Client: What is the target?

Consultant: A Methylobacterium protein with a PIN domain, predicted to bind nucleic acids. The site is mostly helical, with some strand and loop residues.

Client: The target sequence is: MLDSVADFSDRSQLPLLLDTNVYILDASGKLPESVATFVDRSRLFHCTICLSEIATGIANAASARGWSAIRNHYAAVFAAIPANRLLVPDAEVWVDAGLIAGTLARVQDFQRAQLKECLNDALIFLTAARAGIPVLTADRGDYDLIHQLAPEGRFISFDL

The starting minibinder is: MSEEEKEEEIEELFEELKIEHAPVVIGVLRFMALLTDDPEIKKQYKKFISELEEIRKSGDEERAKRFFKRLKDFRKSRGHLSGLLP

Here is the predicted structure of the unmutated complex.
């Protein structure tokens, strides 16, 4: 299994699902150049869990704008994504992600916030796995434990 | 809210944009560039990003005002940008 951006340096149009932290790093201009090039060459897929996390951050950082303006803002984001590039966790993925997150929370003694983050990561990872698509992430630690419980999935990591 | 009311609200938002908002607008443009499959639209977003970065460095508020108007006009012709502005 390939586990680094460097392992893909000569390949293009490979399917790739972006973890939430990649969107954030790219938007702030902090994505390493080699990673940005890899992303530009890839065929991108977008998980609704990542979009939900981005939307949460937008709404939490909002100024005096009201709910209607925030909702209209977010609806346009979804409208811009081609339907065949949007991936949604199905019922089986939801149950399996819950079992993974609950197991890791018990073994790792997670606090509530860590459990929620782990559940989201498991949802992203399993959704990508069902599509046969690797997850690109800046945080290898988030997916190493999930991968041990779901070895059929793949992720690619990079260092900042 | 009707489609006409949504459009009016968005146009008012563009009229209020200033050079101090450039970092947020750049982030939105980068995000939209990731979401599109159309290489010509992606190229156009990258051109907007580069131009706005140059404008930010210059501090030229009048140039920024003209840029935001062009960005508003681009949005109307393509229908995609409005949902991510601050």
């Amino acid at each position: 299994m390939l586990d680094s951006v460097a392992d893909f340096s000569d390949r293009s149009q490979l399917p790739l699902l972006l973890d939430t932290n990649v969107y954030i790093l790219d938007a702030s201009g902090k994505l390493p150049e080699s990673v940005a090039t890899f992303v530009d060459r890839s065929r991108l897929f977008h998980c609704t869990i990542c979009l939900s996390e981005i939307a949460t951050g937008i709404a939490n950082a909002a100024s005096a704008r009201g709910w209607s303006a925030i909702r209209n803002h977010y609806a346009a984001v979804f409208a811009a994504i081609p339907a065949n590039r949007l991936l949604v966790p199905d019922a089986e993925v939801w149950v399996d992600a819950g079992l993974i997150a609950g197991t890791l929370a018990r073994v790792q003694d997670f606090q509530r916030a860590q459990l929620k983050e782990c559940l989201n990561d498991a949802l992203i990872f399993l959704t990508a796995a069902r599509a046969g698509i690797p997850v690109l992430t800046a945080d290898r630690g988030d997916y190493d434990l999930i991968h041990q419980l779901a070895p059929e999935g793949r992720f690619i990591s990079f260092d900042l | 809210m009707s489609e006409e009311e949504k459009e009016e609200e968005i146009e008012e938002l563009f009229e209020e944009l200033k050079i101090e908002h450039a970092p947020v607008v750049i982030g939105v443009l980068r995000f939209m560039a990731l979401l599109t499959d159309d290489p010509e639209i992606k190229k156009q977003y990258k051109k907007f990003i580069s131009e706005l970065e140059e404008i930010r460095k210059s501090g030229d508020e009048e140039r920024a005002k003209r840029f935001f108007k062009r960005l508003k006009d681009f949005r109307k012709s393509r229908g995609h940008l409005s949902g991510l502005l601050p």

Consultant: All structures and outcomes here come from computation, with nothing measured at the bench.

Client: Take the binder's lysine 6 to asparagine, leucine 13 to phenylalanine and leucine 35 to tryptophan.

Consultant: Predicted affinity falls sharply, and no reliable complex emerges. Originally, Lys6 rests on the target's Asn72, Leu13 grazes its Arg65, and Leu35 sits against its His46 and Ile81. Tryptophan may be too bulky, but any of the substitutions could be responsible.

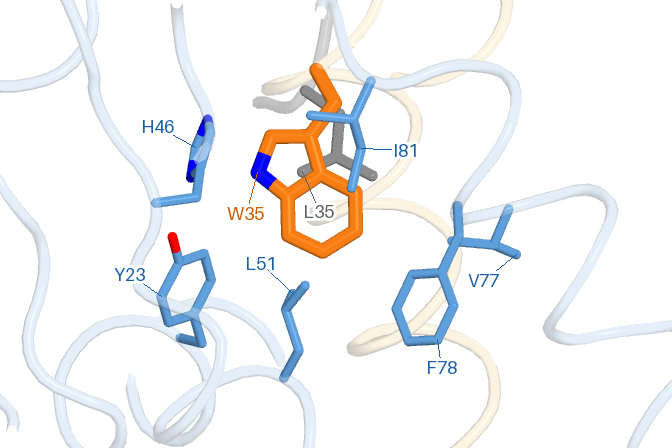
Leucine 35 to tryptophan near target His46 and Ile81, with the old side chain gray, the new orange and target residues blue. Here and below, any dashes link polar atoms that lie close in one sampled model; the text follows the consensus of the predictions, so the two can differ.

Client: What about leucine 34 to glutamate?

Consultant: It scores far below the starting design, with no dependable placement. Leu34, in the second helix, lies against the target's Leu18, Tyr23 and Asp26. Glutamate would probably bury a negative charge beside that aspartate.

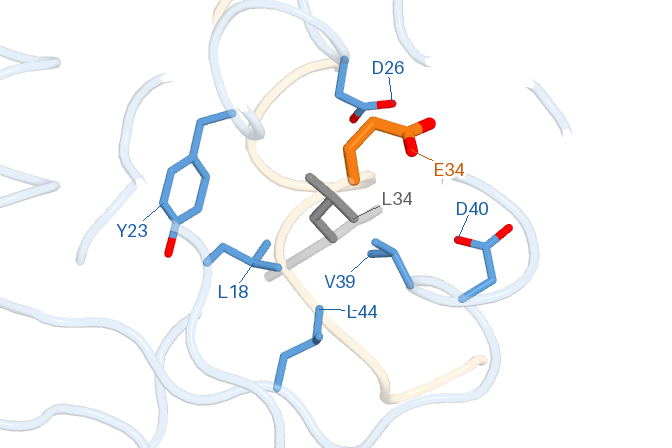
Leucine 34 to glutamate, with target Leu18, Tyr23 and Asp26.

Client: And leucine 35 to glutamate?

Consultant: That badly underperforms in silico, leaving the binding arrangement uncertain. A carboxylate is likely a poor replacement for leucine's hydrophobic contact with target His46 and Ile81.

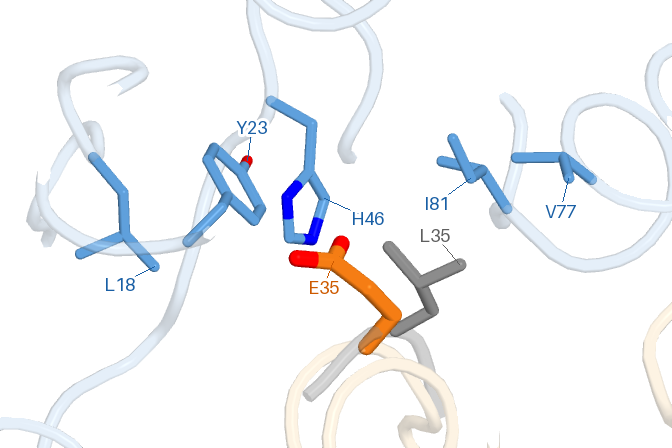
Leucine 35 to glutamate, overlaid on the earlier pose near target His46 and Ile81.

Client: Valine 28 to methionine?

Consultant: Predicted affinity rises sharply, making this the working design. Val28, also in the second helix, has no consistent partner, while the longer, flexible methionine reaches target Tyr74. The first helix gains contacts too, Ile10 with target Asn72 and His73, and Leu13 with target Ala69, suggesting that the binder settles more fully onto the site.

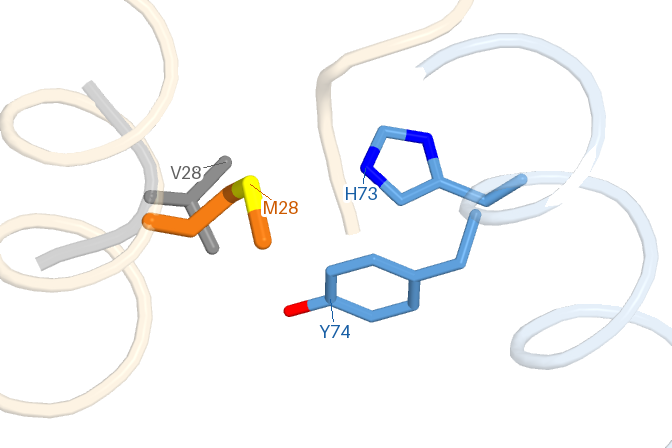
Valine 28 to methionine, with target His73 and Tyr74.

Client: Methionine 32 to alanine?

Consultant: This candidate scores below the working design. Met32 has no regular partner here and alanine only brushes target Val77, so the cause may be indirect. Although binder Leu34 and Leu35 gain contacts, Ile10 leaves target Asn72 and His73, and Arg30 loses its hydrogen bond to the backbone of target Ala27.

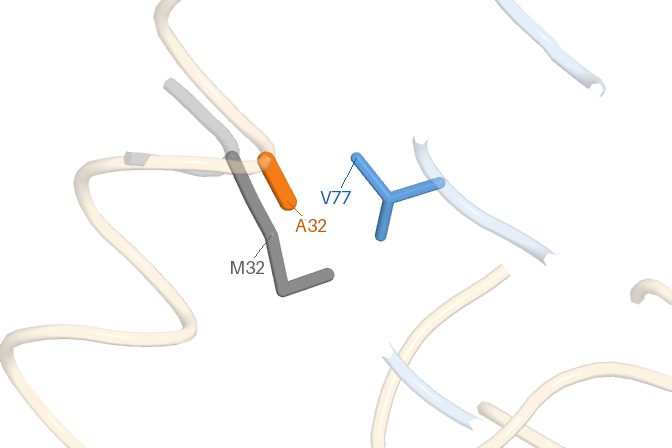
Methionine 32 to alanine, with target Val77.

Client: Suppose we combine methionine 28 to glutamine, leucine 35 to alanine and lysine 46 to glutamate.

Consultant: The combination is predicted to diminish binding greatly, and its docking is unresolved. Glutamine is more polar than the methionine against target Tyr74, alanine offers less surface to target His46 and Ile81, and glutamate reverses the charge paired with target Asp40. Their individual effects cannot be separated.

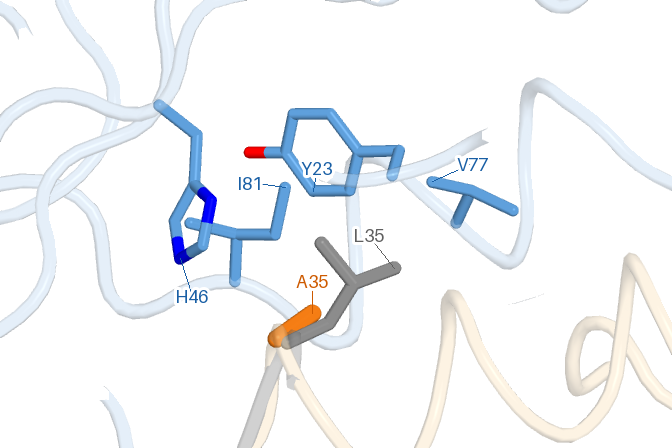
Leucine 35 to alanine, with target His46 and Ile81.

Client: Leucine 85 to histidine?

Consultant: It outperforms the working design in silico and replaces it. Near the binder's C-terminus, leucine has no lasting contact at this stage, and histidine merely skims target Ala79 and Ala80. So light a touch does not explain the gain.

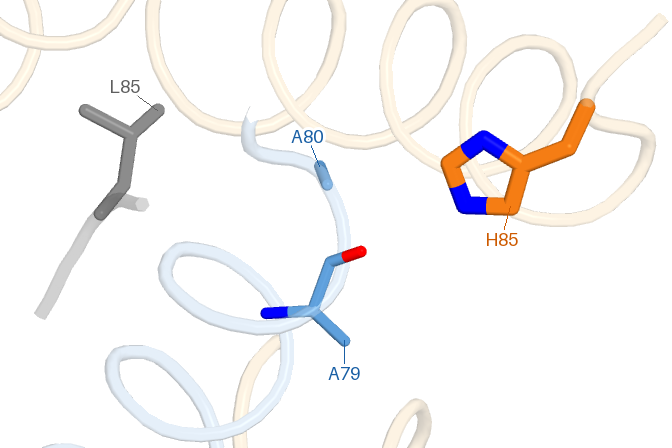
Leucine 85 to histidine near target Ala79 and Ala80, with the old binder overlaid on the new pose.

Client: Leucine 34 to serine?

Consultant: Predicted affinity falls steeply, without a credible bound structure. Small, polar serine presumably cannot cover target Leu18 and Tyr23 as leucine does. Since serine is uncharged, lost hydrophobic packing could account for both this result and glutamate's.

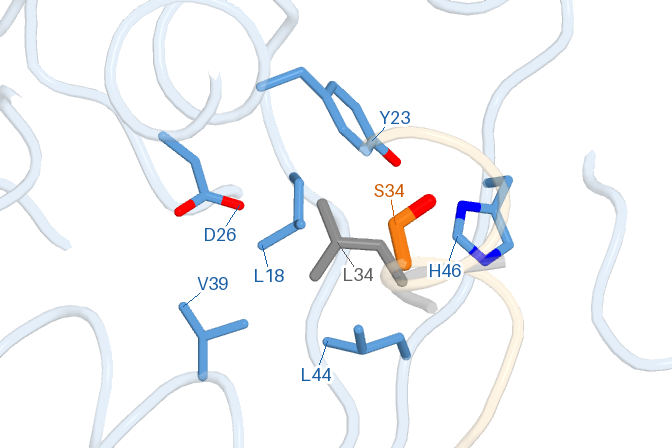
Leucine 34 to serine, with target Leu18, Tyr23 and Asp26.

Client: How about isoleucine 10 to valine, phenylalanine 31 to tyrosine and arginine 75 to alanine?

Consultant: Together they score far below the working design and yield no trustworthy pose. Beforehand, Ile10 contacts target Ala69, Asn72 and His73, Arg75 grazes that histidine, and Phe31 nestles among target Tyr23, Ile54, Tyr74 and Phe78. Burying a hydroxyl there could be costly, but so could shortening the other side chains.

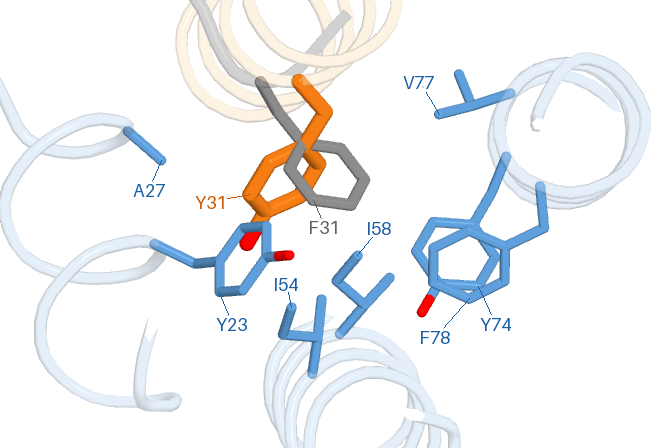
Phenylalanine 31 to tyrosine, with target Tyr23, Ile54, Tyr74 and Phe78.

Client: Glutamate 11 to aspartate, phenylalanine 31 to leucine and leucine 81 to tyrosine?

Consultant: This set is predicted to boost binding, and all three enter the working design. Leu31 keeps target Tyr23 and Ile54 but gives up Tyr74 and Phe78, while binder Leu35 picks up Phe78. Binder positions 11 and 81 have no persistent contacts before or after. Repacking may help, though no single substitution can take the credit.

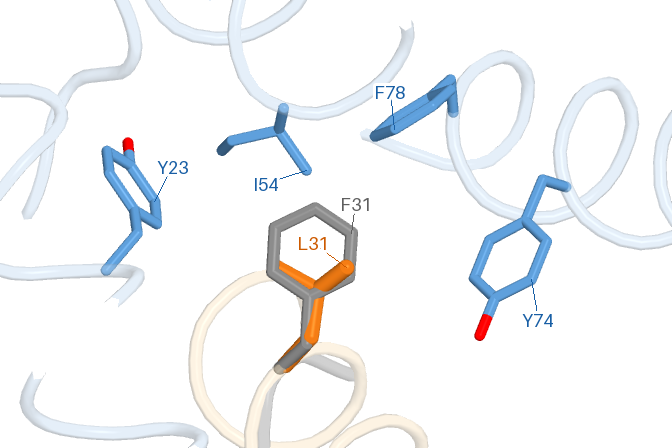
Phenylalanine 31 to leucine, with target Tyr23, Ile54, Tyr74 and Phe78.

Client: Lysine 46 to tyrosine?

Consultant: Predicted affinity falls. Lys46, in the third helix, forms a salt bridge with target Asp40, which neutral tyrosine hardly reaches. Binder Met32 gains target His73, but Arg30 loses its hydrogen bond to target Ala27. The missing charge pair is a plausible cause.

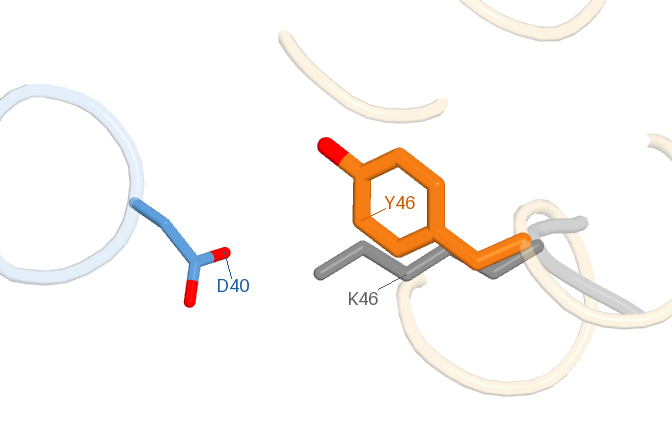
Lysine 46 to tyrosine, with target Asp40.

Client: Aspartate 37 to glutamate?

Consultant: It underperforms in silico by a wide margin. Asp37, in a loop, rests on target Pro82 and pairs with target Arg85. Glutamate keeps the salt bridge but leaves the proline. Binder Leu31 also trades target Ile54 for Tyr74, and Leu34 trades target Asp26 for Leu44. The extra methylene may push the neighboring helix out of position.

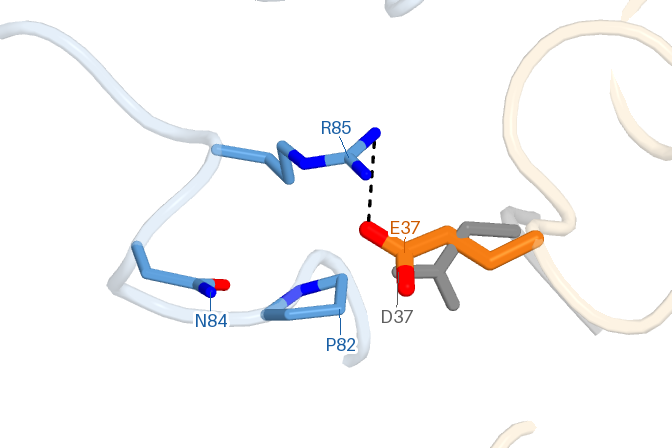
Aspartate 37 to glutamate, with target Pro82 and Arg85.

Client: Aspartate 38 to asparagine?

Consultant: Predicted affinity is essentially unchanged, and the working design stays. Neither side chain engages the target consistently. Binder Asp37 does lose its salt bridge with target Arg85, so that pairing may not be indispensable.

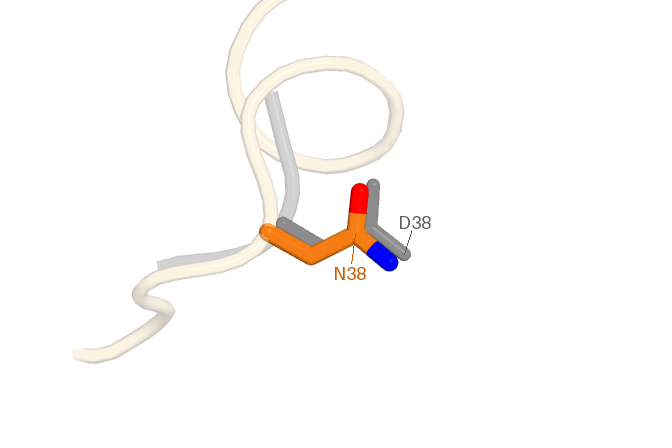
Aspartate 38 to asparagine, with no target residue close enough to draw.

Client: What does methionine 32 to alanine do in the present working design?

Consultant: Again it scores below. Met32 now lies against target Val77, which alanine scarcely meets. Binder Leu31 swaps target Ile54 for Tyr74, and Leu34 gains target Leu44. Both alanine candidates rearrange other contacts, suggesting that methionine helps seat the binder.

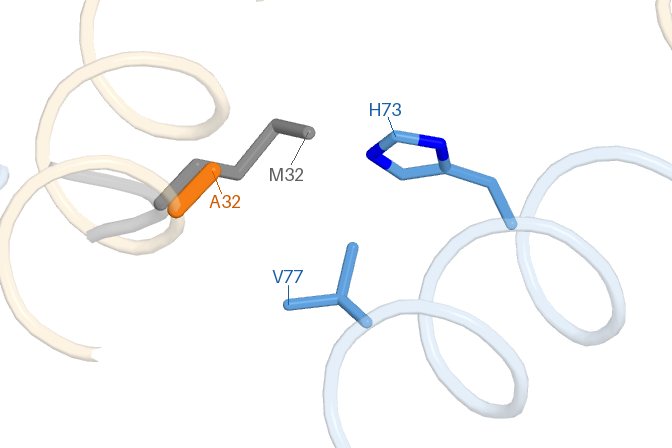
Methionine 32 to alanine, with target His73 and Val77.

Client: Aspartate 37 to lysine?

Consultant: That is predicted to diminish binding severely, and no convincing complex forms. Lysine would put a positive charge by target Arg85. Like glutamate, it is also longer than aspartate, so fit beside target Pro82 may matter too.

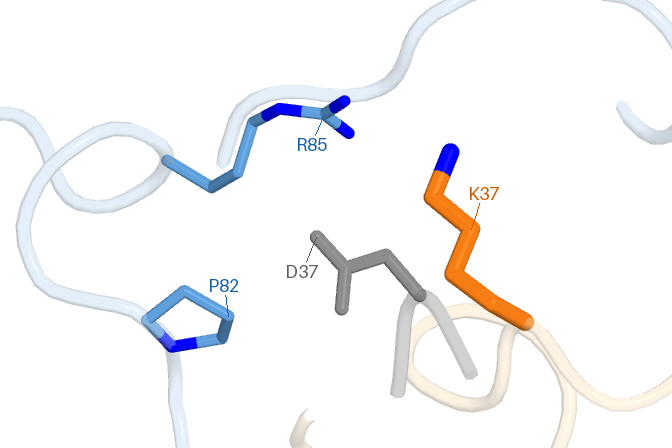
Aspartate 37 to lysine, with target Pro82 and Arg85.

Client: Lysine 46 to arginine?

Consultant: It scores about level with the working design, which keeps lysine. Arginine preserves the salt bridge to target Asp40, so either positive side chain appears to serve.

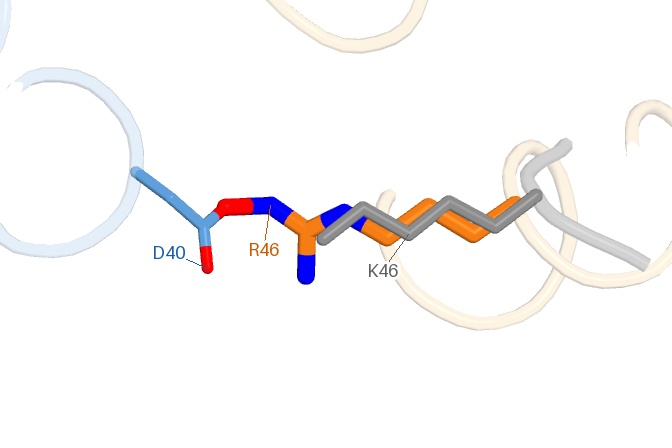
Lysine 46 to arginine, with target Asp40.

Client: Which design is best overall?

Consultant: The one carrying Asp11, Met28, Leu31, Tyr81 and His85. It far outperforms the start in silico, with a confidently modelled interface.

Its sequence is: MSEEEKEEEIDELFEELKIEHAPVVIGMLRLMALLTDDPEIKKQYKKFISELEEIRKSGDEERAKRFFKRLKDFRKSRGHYSGLHP

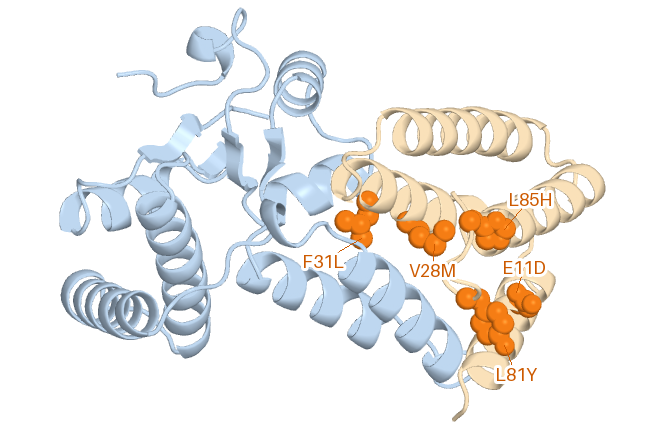
The final complex, with the target pale blue, the binder pale orange and side chains differing from the start as orange spheres.

Client: So what does this target want?

Consultant: The predictions favor a hydrophobic face on the binder's second helix: Met28 against target His73 and Tyr74, Leu31 against Tyr23 and Ile54, Met32 against Val77, Leu34 against Leu18 and Tyr23, and Leu35 against His46, Phe78 and Ile81. Binder Ile10 and Leu13 extend the interface around target Ala69.

At the edges, they favor a short aspartate at binder position 37, beside target Pro82 and Arg85, and lysine or arginine at binder position 46, facing target Asp40. Histidine at binder position 85 is preferred to leucine for unclear reasons. On the binder, the predictions argue against polar residues at 34, negative charge at 35, alanine at 32, longer side chains at 37 and losing the positive charge at 46.